The target is a peptidase M23 domain-containing protein from Pseudomonadota.

Target sequence, possibly a single domain: MKLPLDVNKIRDDGPREALGNSFGLVRKDKKNKAKWHRGWDLSARPGSAVYAIADGRIIHRFHNVKGYGEAIVLEFDNPKFDPWSRTCGGLQTYRKLYAVYAHLSKMLNLNSVHKGQVIGYTGTGGNAVGEPPHLHFEIMLEEPLNPHSPRIDPGELFGYSFYVCEGRIGR

Starting minibinder sequence: MEDLIELYREIKKALREKGRRRLVPSVDHFVYDYVTRMEQAKNDEEYDEIASELTRKMKRILRRLAR

Co-folded model of the target and the binder:
């Protein structure tokens, strides 16, 4: 699989540090209550190319959505899908997965895409206004237009090795 | 209220240190379900009930991982 950018680094600037820009229960809201971060915030200068992580189809585009701003949803085959698995639940049970690429400045008008194809360019929209520029990147397990649908750590697909040098989870 | 973020981090850290990284997604799904319910709580009392239940369950997981 291809990572979404040319240079892929969990953003470590600002008050959240690298941990708070990683996936999971890593943030607090304005009332100091624990808050879930649904993906990775990756450092990116505005206008950086964004790549399809796998062959797939762009099934939805968000326009001026609170939170995401401009975003693309890519449907792709789960590389860890195991139709013969006898274990309950888990990543291997989903035939299709969904990648969300948010805070874009431009979305190319594409439908079917190949791994490594440019599909858009990063920006500063949505919840990224007034913050250092970044790409917000999510992997969803099902129902990609349902805001409560479960997400996984993108590290389950890409591995956790690039966390080692900068703000790795559990370090 | 105890720090849910700290408990969450400790569980994932313990799983990785014990070579049980494959269980991390299950913990993520479990905690996310509770956090979603907490975010949808009608008032502070409902929020605290759900958060307390999550706290108790995470502490149980940590105790089992310490063995």

All structures and binding outcomes here come from computation, not from experiment.

The first mutant makes two swaps in the binder's first helix, I to E at position 5 and Y to W at position 8. I5 rests against target L25, K28 and A34, and Y8 against target G24, L25 and W36. The mutant is predicted to bind worse than the starting design. E5 keeps target L25 and forms a salt bridge with K28 but loses A34, while W8 adds target V26. These additions may not make up for the lost hydrophobic side chain or the bulkier ring, though the swaps cannot be judged separately here.

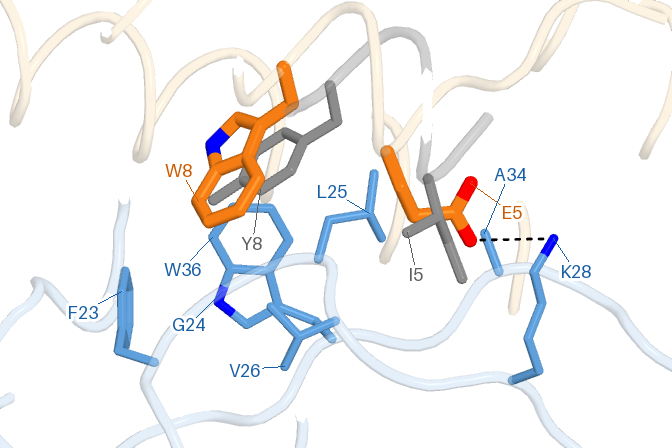
I to E at position 5 and Y to W at position 8, with old side chains gray, new ones orange, and target residues including L25, K28 and W36 blue. Dashes in these pictures mark polar contacts in a single prediction; the discussion ignores those that don't recur across predictions.

Again from the starting design, Y to F at position 8 takes the hydroxyl off the ring that meets target G24, L25 and W36. Predicted binding is about the same, and the swap is not kept. F8 has the same neighbors, which suggests that the ring does the work and the hydroxyl adds little.

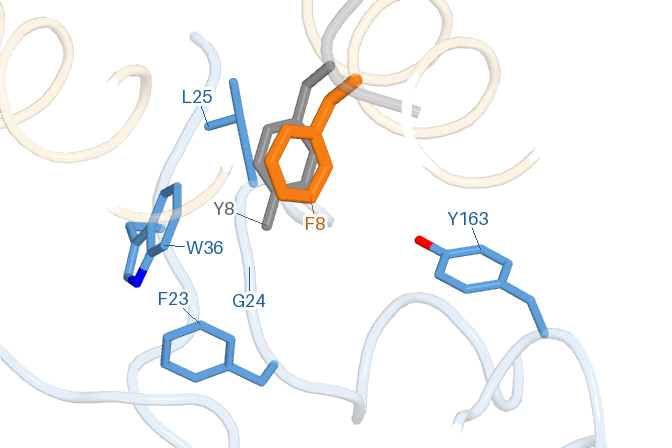
Y to F at position 8, with target G24, L25 and W36.

The next mutant pairs Q to H at position 40, in the second helix, with Y to V at position 47, in the third. Q40 hydrogen-bonds to target H148, and Y47 lies against target K33. By the score, this pair is inferior to the starting design. H40 finds no lasting partner, while V47 still reaches K33. Either the missing hydrogen bond or valine's smaller surface could be responsible.

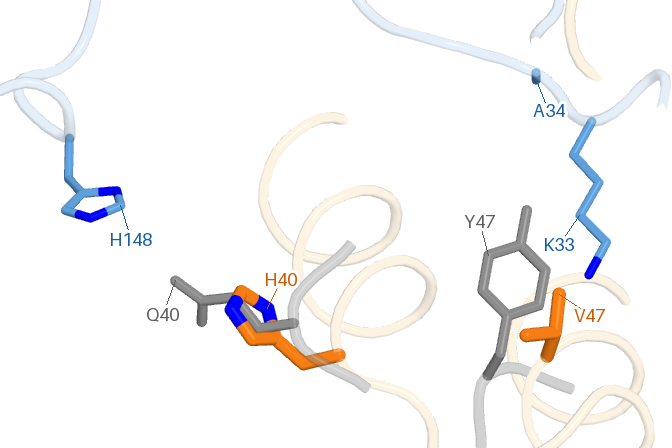
Q to H at position 40 and Y to V at position 47, with target K33, A34 and H148.

V to F at position 35 enlarges a second-helix residue that touches target L25 and W36. The mutant comes out roughly level with the starting design, which stays in place. F35 also reaches target A34, but the binder shifts and its D44 loses a salt bridge to target K33. The larger side chain appears to trade some contacts for others.

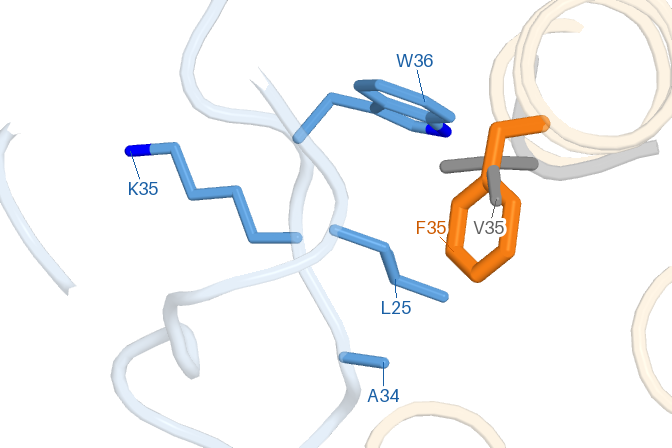
V to F at position 35, with target L25, A34, K35 and W36.

In the same helix, D to S at position 28 shortens a residue that sits against target F23 and W36. Predicted binding is far worse. S28 only grazes W36 and no longer meets F23. The aspartate has no salt bridge to lose, so its value may lie in how it fits beside these aromatic rings, although the swap removes charge as well as size.

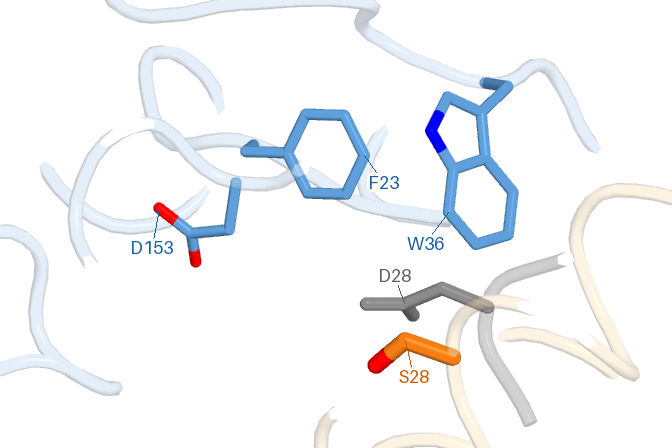
D to S at position 28, with target F23, W36 and D153.

Another mutant combines L to V at position 4, in the first helix, with E to M at position 39, in the second. L4 contacts target A34, while E39 only brushes target K35 and W36. The result is far inferior to the starting design by the score. V4 meets target L25 instead of A34, and M39 makes only glancing contact with A34. Valine's shorter reach and lower helix propensity may matter, as may the loss of an acid near a target lysine.

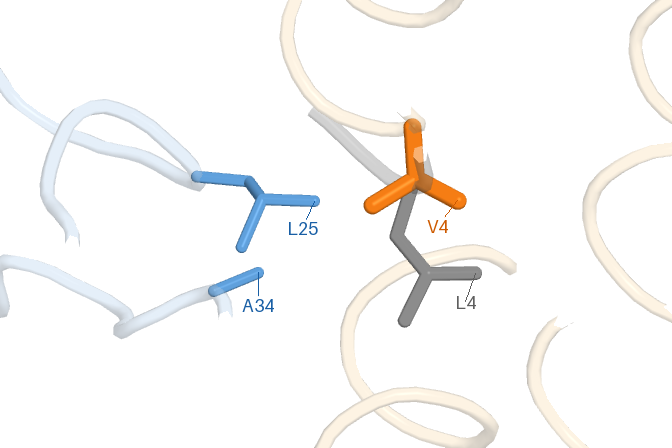
L to V at position 4, with target L25 and A34.

Y to K at position 8 puts a flexible, charged chain in place of the ring on target G24, L25 and W36. This mutant is predicted to bind far worse. It cannot be placed reliably on the target, so there are no new contacts to read. Lysine is plausibly a poor substitute for a flat ring on this largely nonpolar patch.

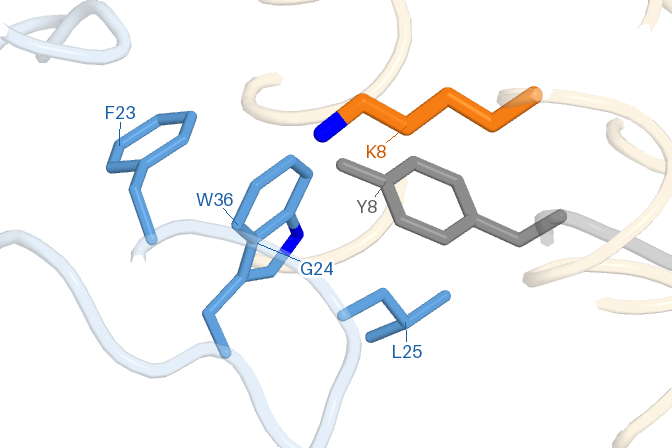
Y to K at position 8, with target G24, L25 and W36.

Y to T at position 8 comes together with R to L at position 9. Y8 covers target G24, L25 and W36, and its neighbor R9 just skims target L19. The score puts this mutant below the starting design. T8 retains only a faint touch on L25, whereas L9 settles against L19. The contacts point to the missing ring as the likelier cost, but they leave the leucine's own effect open.

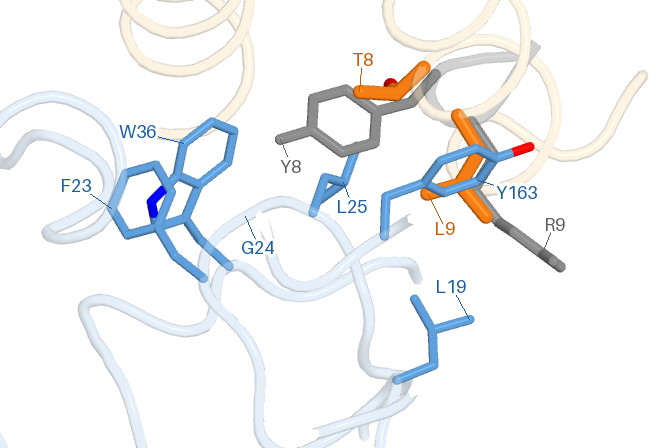
Y to T at position 8 and R to L at position 9, with target L19, G24, L25 and W36.

The next swaps are I to K at position 5 and E to L at position 39. I5 touches target L25, K28 and A34, and E39 lies at the fringe of target K35 and W36. Binding is predicted to be far worse than for the starting design, and no dependable arrangement of the complex emerges. A lysine near target K28 could bring repulsion as well as poorer packing, but the model cannot confirm this or separate it from the other swap.

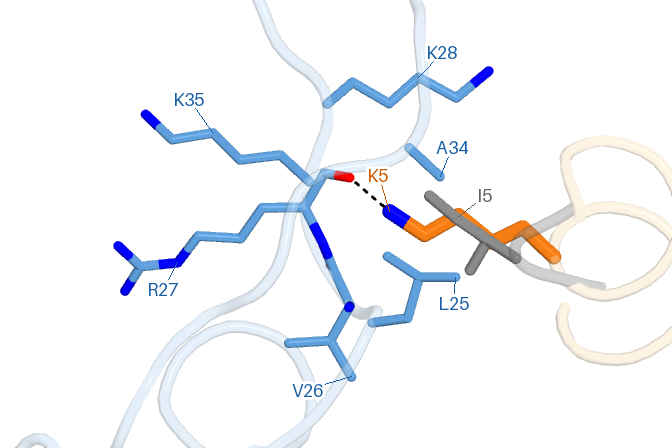
I to K at position 5, with target L25, K28 and A34.

Y to W at position 8 now appears alone, changing the ring that contacts target G24, L25 and W36. It is inferior to the starting design by the score. W8 touches the same residues, so its contacts do not explain the drop. Binder H29 loses target L141, but that also happens with the neutral phenylalanine swap. The site may simply fit a single ring better than a fused pair.

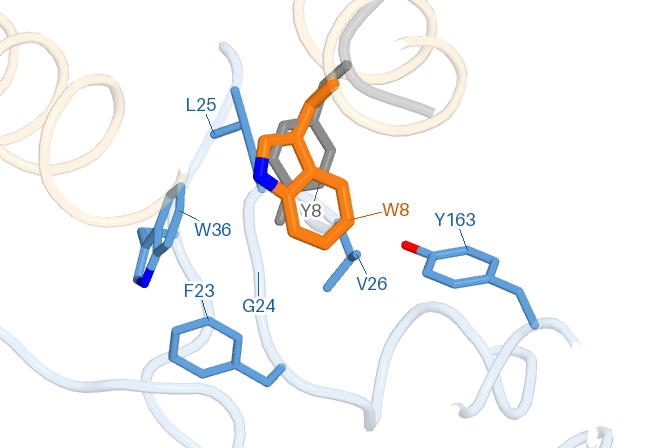
Y to W at position 8, with target G24, L25, V26 and W36.

With I in place of Y, the swap Y to I at position 8 offers a branched aliphatic group to the tyrosine's partners, target G24, L25 and W36. The prediction is for far worse binding, with no trustworthy placement of the binder. Hydrophobicity alone seems insufficient here, and the shape and reach of the ring probably count too.

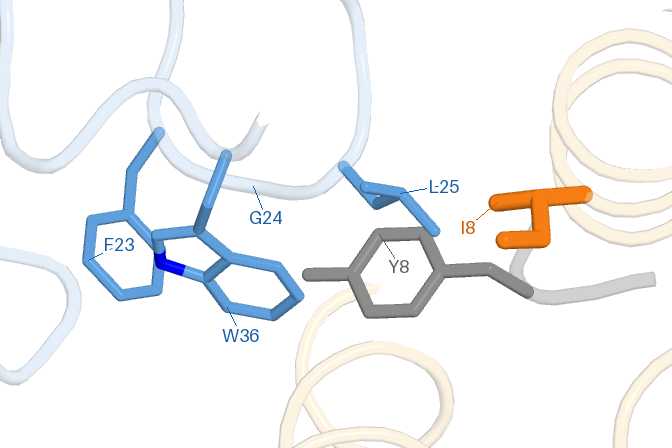
Y to I at position 8, with target G24, L25 and W36.

On its own, E to L at position 39 removes an acid that lightly touches target K35 and W36. The mutant is predicted to bind worse than the starting design. L39 makes no consistent contact, and binder I5 loses target A34. The glutamate may offer a favorable charge near K35 even without close packing. The drop is smaller than when lysine at position 5 accompanies this swap, suggesting that the lysine adds a cost of its own.

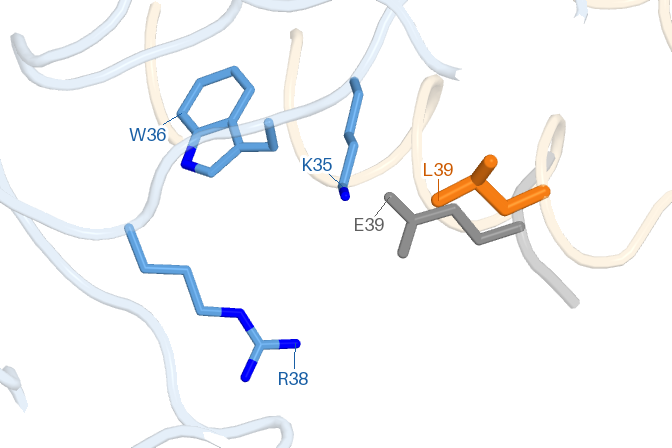
E to L at position 39, with target K35, W36 and R38.

Y to R at position 8 and Y to L at position 47 replace two tyrosines, one on target G24, L25 and W36 and the other on target K33. By the score the mutant is far inferior, and the starting design remains the best design so far. The modelled complex is too uncertain to assign contacts. The result resembles that of lysine at position 8, though the swap at position 47 may contribute.

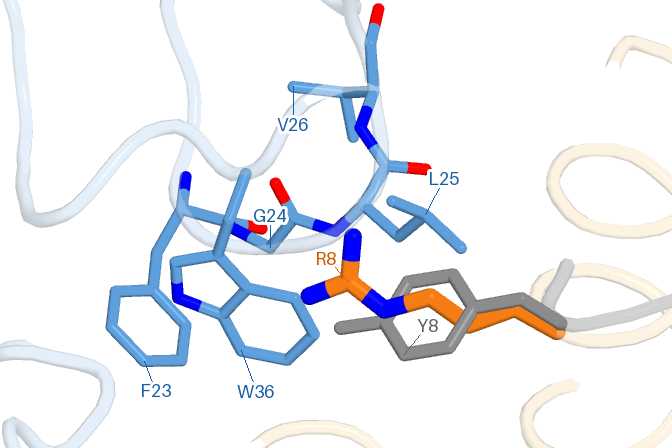
Y to R at position 8, with the mutant laid onto the earlier design's pose beside target G24, L25 and W36.

In the second helix, V to E at position 35 is paired with T to R at position 36. V35 lies against target L25 and W36, and T36 makes marginal contact with target H148. This mutant is predicted to bind better and becomes the best design so far, so both swaps carry forward. E35 keeps the valine's partners, adds target K35 and hydrogen-bonds to the backbone of target W36. R36 has no stable partner in this model. Elsewhere, binder K12 gains a salt bridge to target D153 and binder R16 meets target Y160, while binder R21 comes near the like charge of target K80. Glutamate plausibly suits the site because its methylene groups pack while its carboxylate accepts a backbone hydrogen bond, but neither swap is tested alone, so the gain belongs to the pair.

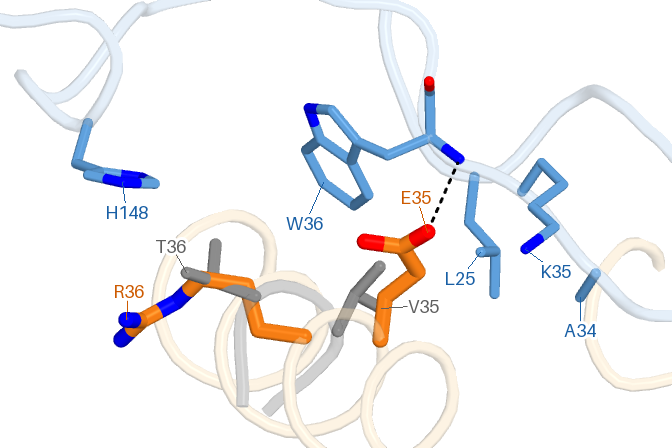
V to E at position 35 and T to R at position 36, with target L25, K35, W36 and H148.

On this new background, Y to L at position 47 replaces a tyrosine that lies along target K33 and hydrogen-bonds to the backbone of target A34. The mutant is inferior by the score and is set aside. L47 still touches K33, but the hydrogen bond is gone, as are the salt bridges from binder D44 to target K33 and from binder K12 to target D153. Tyrosine probably helps by combining a broad face for the lysine's chain with a polar tip, which leucine lacks.

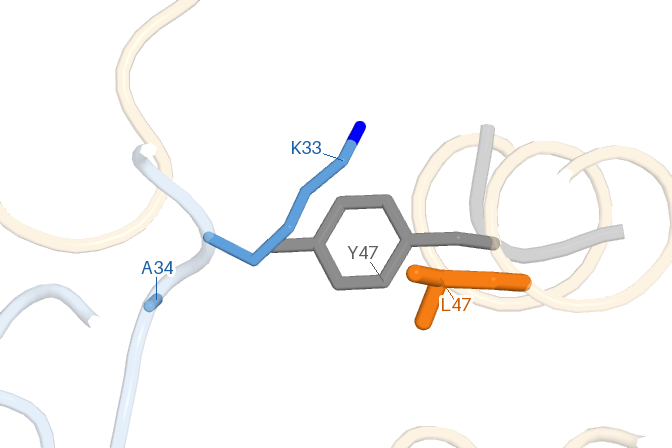
Y to L at position 47, with target K33 and A34.

R to H at position 22 alters a second-helix residue with no persistent contact to the target. Predicted binding is essentially unchanged from the best design so far, and the swap is not adopted. H22 also stays clear of the target, as expected for a position outside the interface.

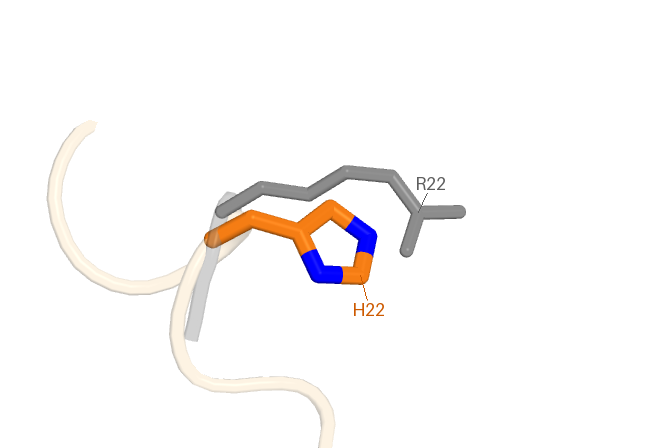
R to H at position 22, with no target residue near enough to draw.

Two acids enter with Y to E at position 8 and V to D at position 24. Y8 sits on target G24, L25 and W36, while V24, in the second helix, only grazes target E156 and Y160. The mutant is predicted to bind far worse than the best design so far. The binder takes up a different position, with E8 touching only target L25 and D24 holding no steady contact. Loss of the ring is a likely cause, and repulsion between D24 and target E156 could add to it.

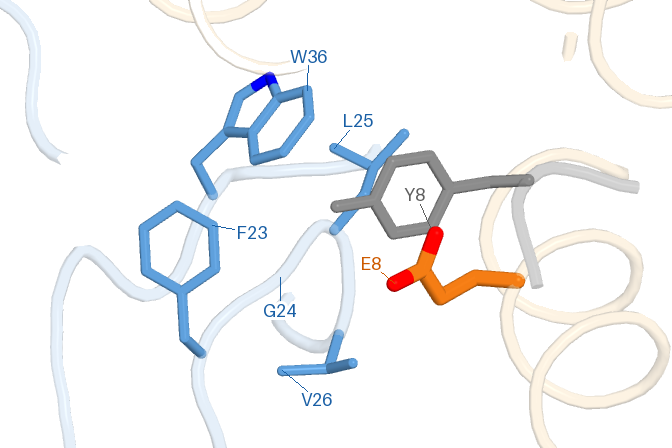
Y to E at position 8, with target G24, L25 and W36.

R to L at position 9 is now made alone on the best design so far, where R9 leans on target L19. The mutant is superior by the score, and the swap is carried forward alongside E35 and R36. L9 contacts the same target leucine, probably giving it a better nonpolar match than arginine does. Binder K12 loses its salt bridge to target D153, while binder R21 is no longer close to target K80, which may ease some repulsion. In hindsight, the threonine at position 8 probably accounts for the earlier drop with this leucine, although the background differs.

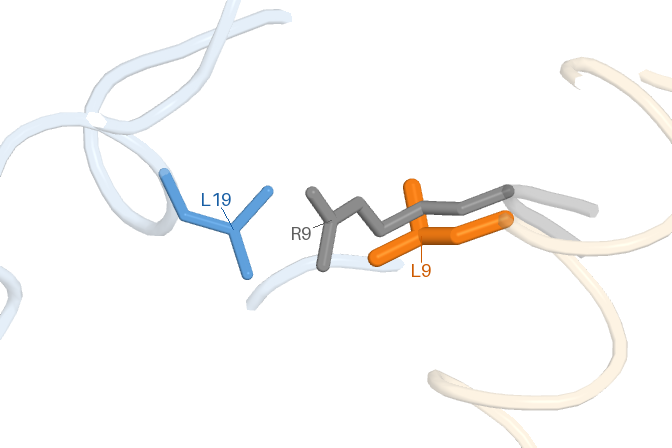
R to L at position 9, with target L19.

From that design, a mutant combines R to H at position 22 with Y to E at position 47. R22 has no regular partner, while Y47 contacts target K33 and the backbone of target A34. Predicted binding is far worse, and neither swap is kept. H22 remains away from the target, and E47 forms a salt bridge with K33 but loses the backbone hydrogen bond. Further salt bridges join binder E39 to target R38 and binder D44 to target K31, yet binder I5 and E35 both come off target L25, and E35 also off target K35. Since the histidine alone is about neutral on the preceding design, the glutamate is the likelier cause. The new charge pairs apparently cannot replace the lost packing.

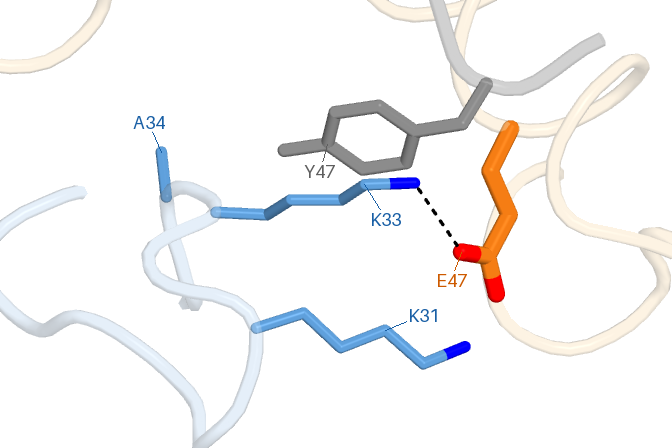
Y to E at position 47, with target K31, K33 and A34.

The best design overall carries R to L at position 9, V to E at position 35 and T to R at position 36. It is predicted to bind far better than the starting design, and its interface is modelled with confidence.

Final sequence: MEDLIELYLEIKKALREKGRRRLVPSVDHFVYDYERRMEQAKNDEEYDEIASELTRKMKRILRRLAR

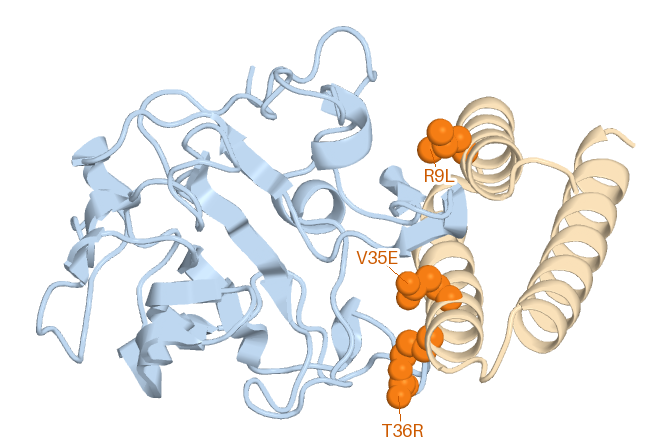
The whole final complex, with the target pale blue, the binder pale orange and the side chains that differ from the start as orange spheres.

The predictions favor a binder that covers the nonpolar patch around target L25 and W36. In the final design, binder I5, Y8, D28, V31, Y32 and E35 do this. Position 8 has the clearest preference, a single aromatic ring: tyrosine and phenylalanine are about equal, tryptophan is predicted to bind worse, and every mutant with a nonaromatic residue there falls behind. At position 28, beside target F23 and W36, aspartate is strongly favored over serine. At position 9, leucine is favored over arginine against target L19. Binder L4 and I5 are worth keeping, though that evidence comes from paired swaps, and the case for V31 and Y32 rests on contacts alone.

Around that patch, the predictions favor side chains that both pack and hydrogen-bond along target K33 to W36. Binder Y47 does so with target K33 and the A34 backbone, and binder E35 with target L25, K35 and the W36 backbone. E35 is supported only together with binder R36, which in the final model rests on target H148 and hydrogen-bonds to it. Acids at binder positions 39 and 44 pair with target K35 and K33, respectively, while position 22 lies outside the interface and tolerates histidine. The changes to avoid, by these predictions, are placing a charge at position 5 or 8, replacing E39 with a nonpolar residue, and giving up the ring at position 8 or 47, even in exchange for a salt bridge.